# Substitutions in a nanobody against the RimM PRC barrel

The target was the PRC barrel domain of ribosome maturation factor RimM from Rhizorhabdus wittichii.

Target sequence: PGEYYHVDLIGLPCLVDGAPVGVAAMVEDFGAGDVLEIEKPDGKRFMVPVAKAVTIEPDRLLIDPEFV

Starting nanobody, numbered sequentially: QVQLQESGGGLVQAGGSLRLSCTTSGFTSSILLLSWFRQAPGEEREFVGAIITIIDATYYADSVKGRFTISRDNAKNTFYLQMNSLKTEDTAVYYCAARARVRLPSGGLILEQYWGQGTQVTVSS

The predicted pose of the binder on its target:
């Protein structure tokens, strides 16, 4: 029912408009809700807010392009 | 014990080709990213290319795109870098790297990075 465990997200591929951009490296609540840290293939990372930017599917995370 | 072992480096003339191999062993959970980096003397280590293993999506640095190709043989736990049209500026120590899930003592999961020891590629003019 809209719930997820942070450990279930780690390692899932992250896609923007169907194109893979990286893998989920970390999920953490910094005080304003969960944030997903995505690691790009070159090792650099960026963050997106889970509630606003992330659609969770069983085998992948879909990322709203407005937050990239 | 987790290990990555590179092979296939050597001396090659400009315009030539080499194929590097990276054999992975000892991983108890999925490897999520497999990557090649390189470092020339006096320079910082730079990204060469990678594959997101679950979806087989490959990525390359602009300096090598069109000349280098990444592939895998999962039956052999081996990850390859095919280097064509080599240039003298490709001279470097090449490292393979793996990003894998690791369970923390606290029960959480993180992605941990593992490195090989490196293999020298020297491109002579």
């Amino acid at each position: 029912p809209g719930e997820y465990y942070h450990v279930d997200l780690i390692g899932l591929p992250c896609l923007v408009d169907g194109a893979p951009v990286g893998v989920a490296a970390m999920v953490e609540d910094f005080g304003a809700g969960d944030v997903l840290e995505i690691e790009k293939p070159d090792g650099k990372r960026f963050m997106v807010p889970v509630a606003k930017a992330v659609t969770i599917e069983p085998d992948r995370l879909l990322i709203d392009p407005e937050f990239v | 014990q987790v290990q990555l072992q590179e092979s296939g480096g050597g001396l090659v003339q400009a315009g030539g080709s080499l194929r590097l191999s990276c054999t992975t062993s000892g991983f108890t959970s999925s490897i999520l990213l497999l990557s090649w980096f390189r470092q020339a003397p006096g320079e910082e280590r730079e990204f060469v290319g990678a594959i997101i293993t679950i979806i087989d999506a490959t990525y390359y640095a602009d300096s090598v795109k069109g000349r280098f190709t990444i592939s895998r043989d999962n039956a052999k736990n081996t990850f390859y870098l095919q280097m064509n049209s080599l240039k003298t500026e490709d001279t470097a120590v090449y490292y393979c790297a793996a990003r894998a899930r690791v369970r923390l003592p606290s029960g959480g999961l993180i992605l941990e990075q593992y490195w090989g020891q490196g293999t020298q590629v020297t491109v002579s003019s």

Every structure and binding effect described here was computed, not measured.

1. The first variant changed the binder's arginine 99 to glutamine. This CDR3 arginine formed a salt bridge with target Glu39 but also lay near the positive charge of target Arg45. The variant was predicted to bind about as well as the starting design, which remained the template. Gln99 hydrogen-bonded to Glu39, and this bond, with relief from repulsion, may have offset the lost salt bridge.

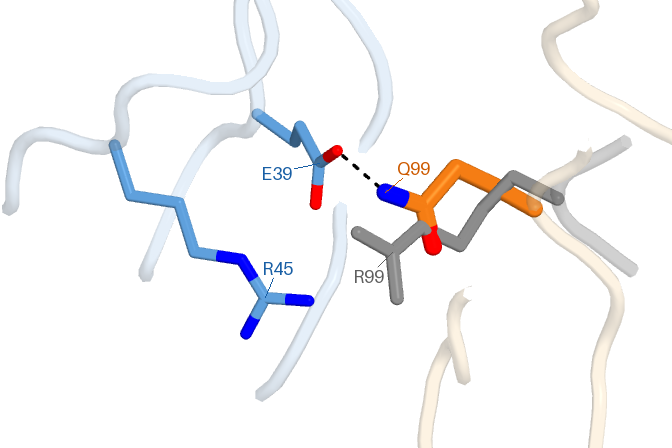
Arginine 99 (gray) to glutamine (orange), with target Glu39 and Arg45 in blue. These views use one predicted model apiece and draw its polar contacts as dashes; the description keeps to bonds found in a majority of the models.

2. The substitution of isoleucine 110 to serine altered a CDR3 residue that only grazed target Ile10 and Ala25. Predicted binding was essentially unchanged, and the template was kept. Ser110 made no lasting contact with the target, suggesting that the larger hydrophobic side chain had contributed little.

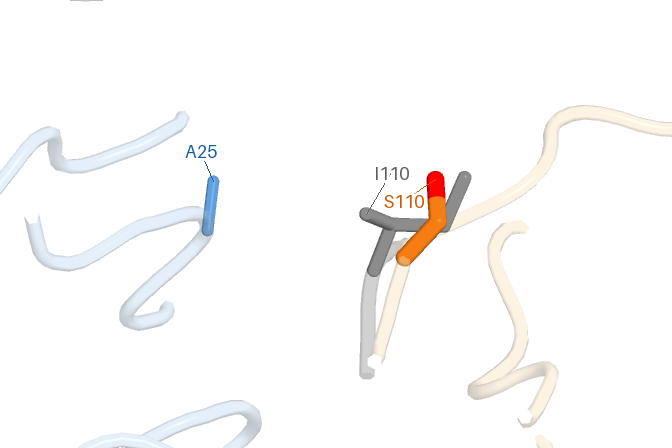
Isoleucine 110 to serine, shown with target Ala25.

3. In CDR2, the change of alanine 50 to phenylalanine replaced a methyl group that rested against target Pro41. This variant was predicted to bind far worse than the template and could not be placed reliably on the target. The space beside the proline was probably too tight for an aromatic ring.

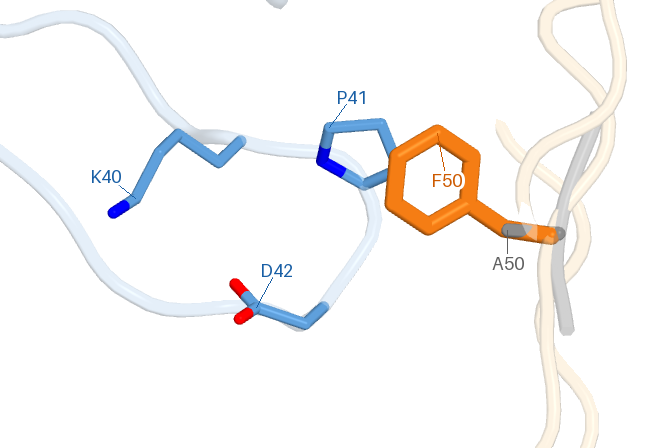
Alanine 50 to phenylalanine, overlaid on the template's pose, with target Lys40, Pro41 and Asp42.

4. Two substitutions came together, leucine 33 to methionine in CDR1 and isoleucine 52 to leucine in CDR2. The original residues touched target Val23 and Gly22, respectively. The pair made no appreciable difference to predicted binding and was not retained. Met33 lay against target Glu39 and Pro41, Leu52 stayed on Gly22, and binder Arg101 gained contact with target Ile10. One hydrophobic arrangement seemed to have replaced another of similar value.

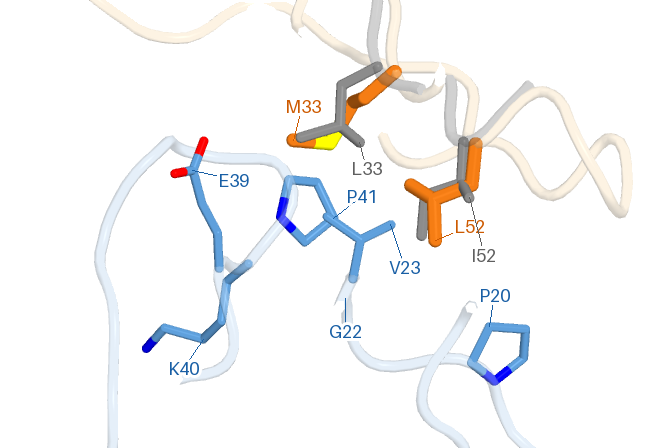
Leucine 33 to methionine and isoleucine 52 to leucine, with target Gly22, Val23, Glu39 and Pro41.

5. The next variant combined leucine 33 to tryptophan with leucine 111 to arginine. Binder Leu33 contacted target Val23, while Leu111 in CDR3 sat against target Ile10 and Ala25. Predicted binding was far worse, and no dependable model of the complex emerged. The indole may have been too bulky, or the charge unsuited to a nonpolar patch, but the two effects could not be separated.

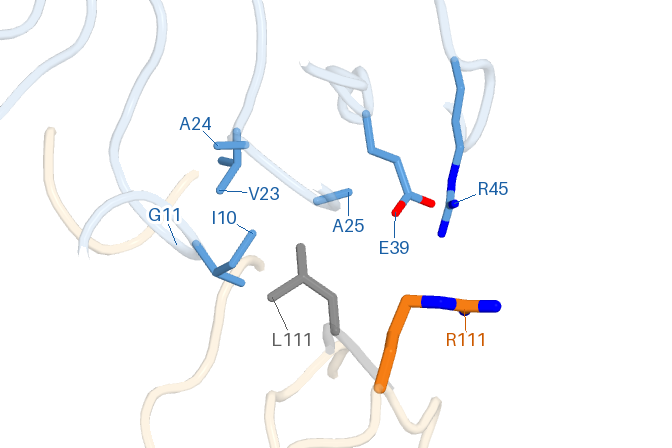
Leucine 111 to arginine, with target Ile10, Val23, Ala25, Glu39 and Arg45.

6. Changing glycine 108 to arginine added a long, charged side chain where CDR3 had only brushed target Val7. The variant was predicted to bind better and became the template. Arg108 formed a salt bridge with target Glu28, while binder Leu33 shifted from target Val23 to Pro41. Pairing with a previously unused carboxylate was the likely source of the gain.

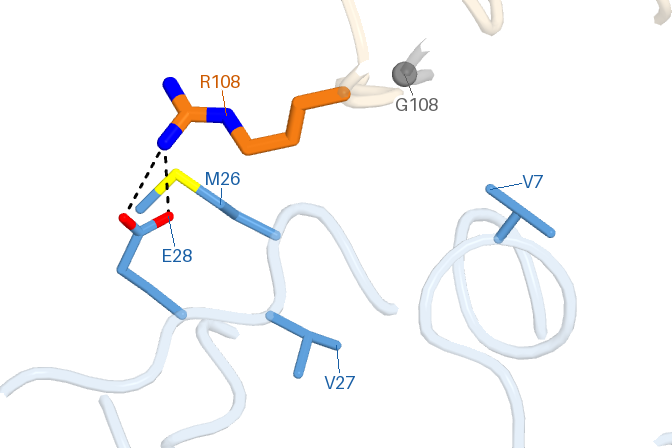
Glycine 108 to arginine, with target Val7, Met26 and Glu28.

7. The substitution of leucine 111 to isoleucine moved a branch point in a binder side chain that now touched target Ile10, Val23 and Ala25. The variant was predicted to bind far worse, with no trustworthy placement on the target. Since size and hydrophobicity were conserved, shape probably mattered: branching next to the backbone may have spoiled the fit or altered the CDR3 loop.

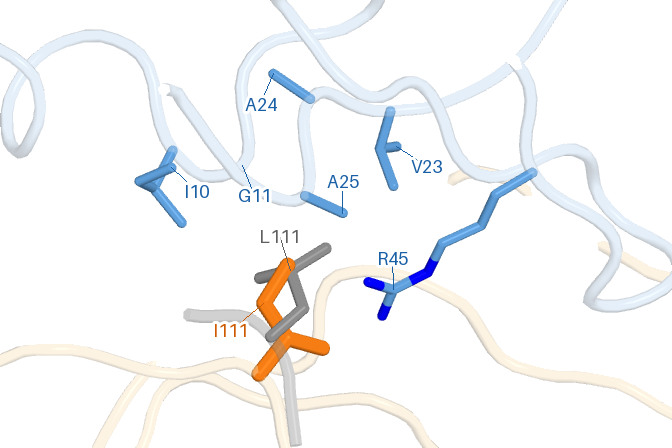
Leucine 111 to isoleucine, with target Ile10, Val23 and Ala25.

8. Alanine 100 to serine was paired with isoleucine 110 to threonine, both in CDR3. Ala100 had no persistent target contact, and Ile110 lay at the fringe of target Ile10 and Ala25. Binding was predicted to be much the same, so the template stood. Ser100 remained uninvolved, whereas Thr110 hydrogen-bonded to the backbone of Ala25 and touched target Met26. The backbone of binder Leu111 also bonded to target Arg45. These bonds may only have repaid the cost of displacing water.

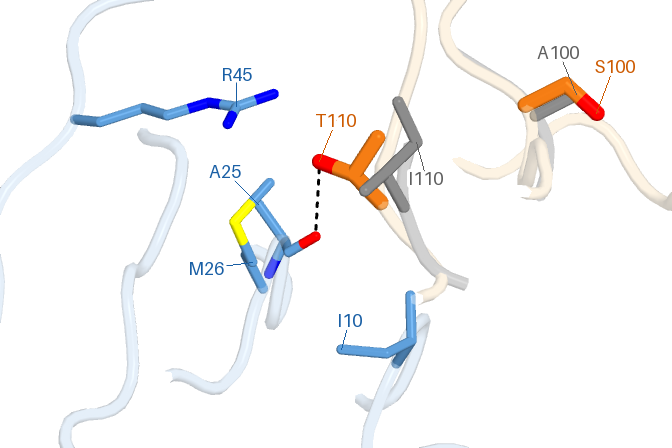
Isoleucine 110 to threonine and alanine 100 to serine, with target Ile10, Ala25, Met26 and Arg45.

9. Another variant joined alanine 50 to methionine with leucine 111 to valine. The binder's alanine had met target Pro41, and its leucine target Ile10, Val23 and Ala25. The combination was predicted to bind far worse, and its bound arrangement was uncertain. Crowding at position 50 or a shorter, beta-branched residue at 111 would each fit the earlier results, and either could have been responsible.

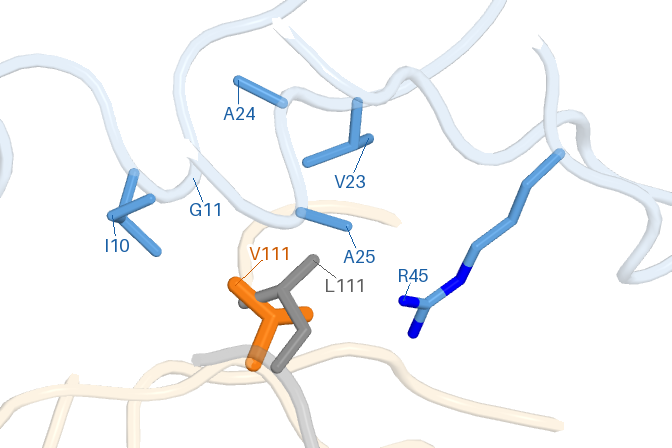
Leucine 111 to valine, with target Ile10, Val23 and Ala25.

10. In CDR2, tyrosine 59 to isoleucine replaced a residue that hydrogen-bonded to the backbone of target Pro20 and leaned on both Pro20 and Pro41. The prediction was for worse binding. Ile59 kept only the Pro41 contact, although binder Phe37 now reached target Asp42. Losing the hydrogen bond and the packing at Pro20 probably outweighed that addition.

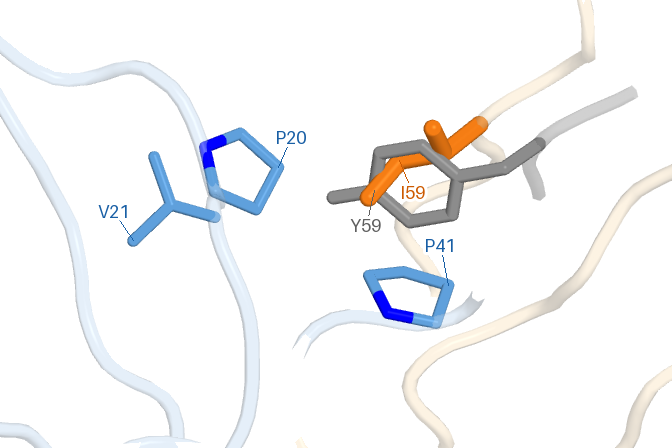
Tyrosine 59 to isoleucine, with target Pro20, Val21 and Pro41.

11. The change of arginine 101 to phenylalanine affected a CDR3 side chain lying against target Ile10. This variant was predicted to bind far worse and gave no reliable complex in which to inspect contacts. A broad, rigid ring may have been unable to fit where the flexible arginine had, despite the hydrophobic neighbor.

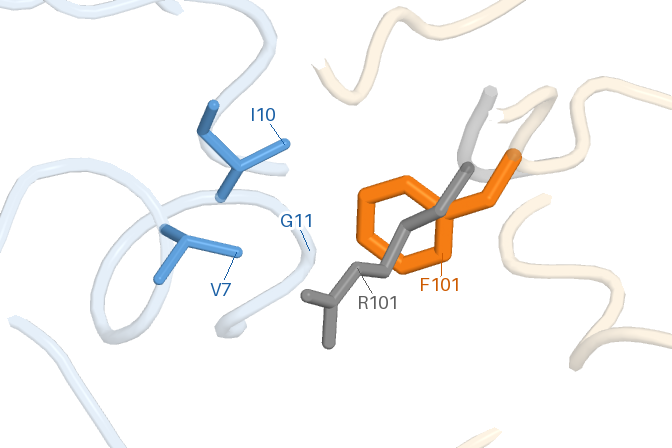
Arginine 101 to phenylalanine, with target Val7, Ile10 and Gly11.

12. With arginine 108 to methionine, the binder's salt-bridge partner for target Glu28 became a long but neutral residue. The variant was predicted to bind worse. Met108 found no stable contact, supporting the inference that arginine had helped through its charge and that length alone was insufficient.

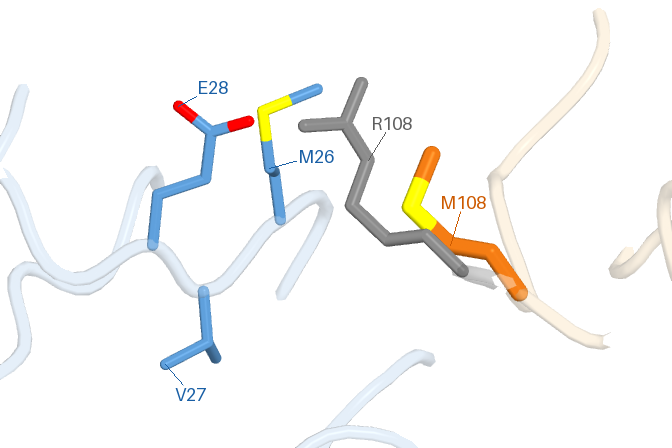
Arginine 108 to methionine, with target Met26, Val27 and Glu28.

13. The substitution of isoleucine 55 to valine shortened a CDR2 side chain in contact with target Pro13 and Pro20. Better binding was predicted, and this variant became the template. Val55 touched the same prolines, while binder Tyr59 stopped packing against Pro20 but kept its hydrogen bond. The contacts did not explain the improvement.

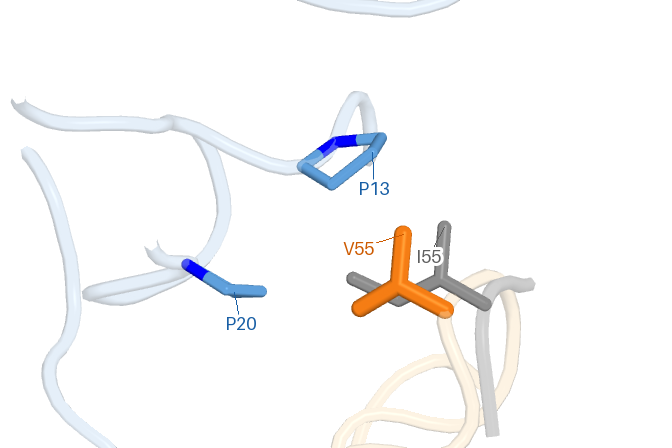
Isoleucine 55 to valine, with target Pro13 and Pro20.

14. Isoleucine 52 to leucine was next tested alone, at the CDR2 position covering target Gly22. It was predicted to bind worse than the template, even though Leu52 reached target Val23 as well as Gly22. Isoleucine's shape may have suited this surface better. The same substitution had been tolerated alongside Met33 in variant 4, so its cost apparently depended on the surrounding binder residues.

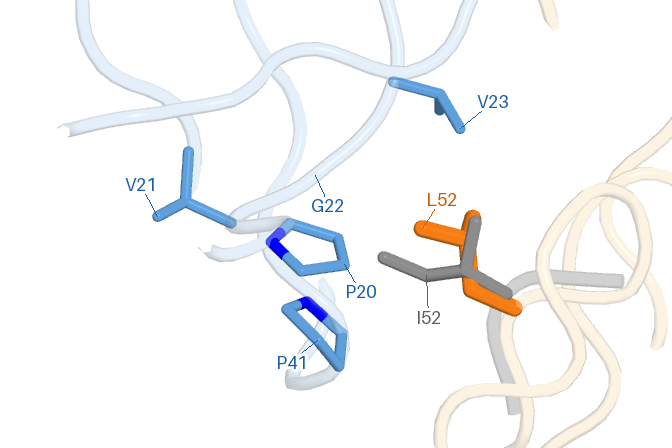
Isoleucine 52 to leucine, with target Gly22, Val23 and Pro41.

15. Isoleucine 54 to alanine in CDR2 was combined with arginine 101 to isoleucine in CDR3. Ile54 touched target Pro13, while Arg101 lay along target Ile10 and hydrogen-bonded to its backbone. The variant was predicted to bind better, and both substitutions entered the template. Ala54 still met Pro13, Ile101 only skimmed target Ile10 and Gly11, and binder Leu111 lost its contact with Ile10. These sparser contacts offered no clear reason for the gain, and neither substitution could be credited alone.

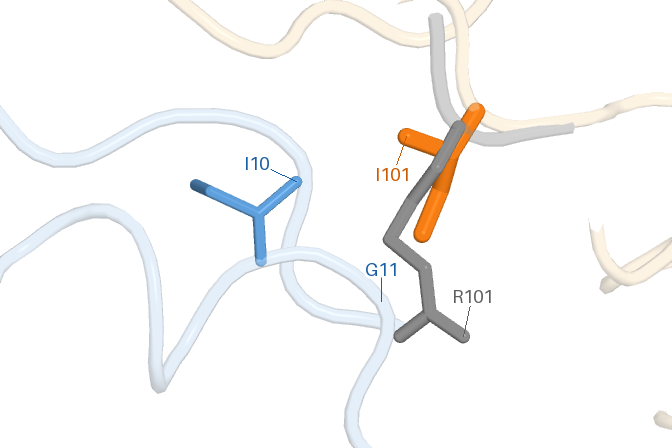
Arginine 101 to isoleucine, with target Ile10 and Gly11.

16. Changing isoleucine 52 to histidine put an imidazole where the binder's aliphatic side chain now contacted target Gly22 and Pro41. Far worse binding was predicted, and the nanobody had no well-defined position on the target. A flat, polar ring was probably hard to bury there without suitable hydrogen-bond partners.

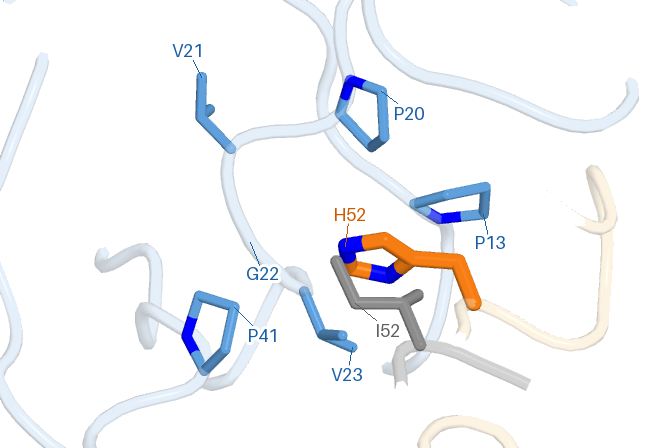
Isoleucine 52 to histidine, with target Pro20, Gly22 and Pro41.

17. The substitution of tyrosine 59 to methionine exchanged a binder residue that bonded to the backbone of target Pro20 and rested on Pro41. The variant was predicted to bind worse. Met59 preserved the Pro41 contact and binder Ile52 gained one with Pro20, but nonpolar packing apparently could not replace the hydrogen bond.

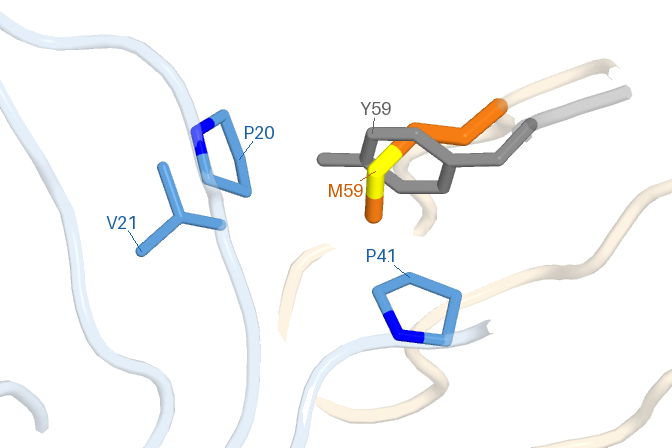
Tyrosine 59 to methionine, with target Pro20, Val21 and Pro41.

18. Tyrosine 59 to tryptophan placed a larger aromatic group at the same binder position, where the phenol linked target Pro20 and Pro41. Predicted binding was again worse. Trp59 touched Pro41 but made no bond to the Pro20 backbone. All three replacements shared this loss, which pointed to the tyrosine hydroxyl as the important feature.

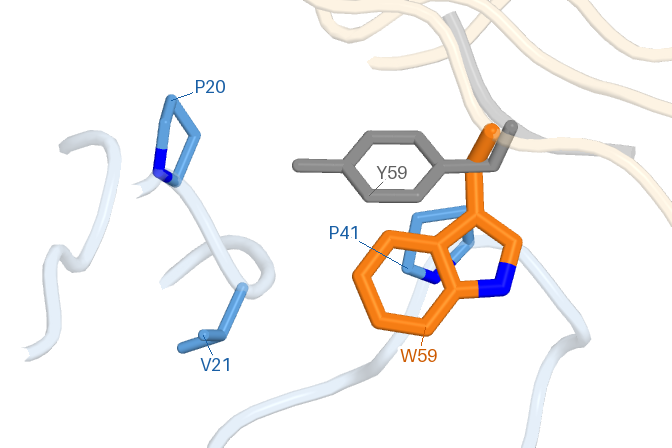
Tyrosine 59 to tryptophan, with target Pro20, Val21 and Pro41.

19. In CDR3, glutamine 113 to arginine introduced a charge at a position without sustained target contact. The variant was predicted to bind worse. Arg113 formed a salt bridge with target Glu39 and a hydrogen bond to the backbone of target Gly43. Binder Ser35, Ile101 and Leu111 also gained contacts, while Ile52 lost target Pro41. The contacts did not readily explain the decline, though competition with binder Arg99 for Glu39 was one possibility.

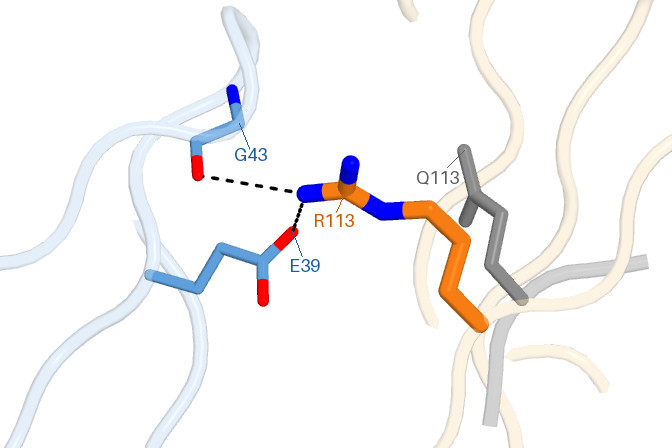
Glutamine 113 to arginine, with target Glu39 and Gly43.

The best design was variant 15, which was predicted to bind far better than the starting nanobody and had a confidently modelled interface. It carried isoleucine 54 to alanine, isoleucine 55 to valine, arginine 101 to isoleucine and glycine 108 to arginine.

Final sequence: QVQLQESGGGLVQAGGSLRLSCTTSGFTSSILLLSWFRQAPGEEREFVGAIITAVDATYYADSVKGRFTISRDNAKNTFYLQMNSLKTEDTAVYYCAARAIVRLPSGRLILEQYWGQGTQVTVSS

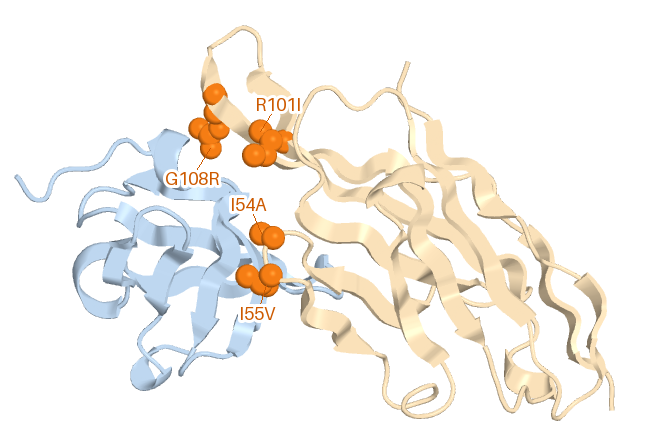
The final complex, with the target in pale blue, the binder in pale orange and the side chains that differ from the start as orange spheres.

The predictions favored a binder that covered this target's nonpolar surface with closely fitted side chains. In CDR2, that meant small Ala50 against target Pro41, Ile52 over Gly22 and Pro41, and compact Ala54, Val55 and Ala57 around target Pro13 and Pro20. In CDR3, it meant leucine at 111, against target Ala25. Binder Leu32, Leu33, Phe47 and Leu109 completed the hydrophobic face, although of these only Leu33 was varied.

The favored polar interactions were specific: tyrosine at binder position 59 for the backbone of target Pro20, and arginine at 108 for target Glu28. Binder position 99 accepted either arginine or glutamine opposite target Glu39, and positions 100 and 110 tolerated small polar residues.

On the binder, the predictions argued against bulk at 50, histidine or an unaccompanied leucine substitution at 52, phenylalanine at 101, beta-branching at 111 and arginine at 113. Additional contacts did not reliably improve predicted binding, and the fit of each side chain appeared to matter more.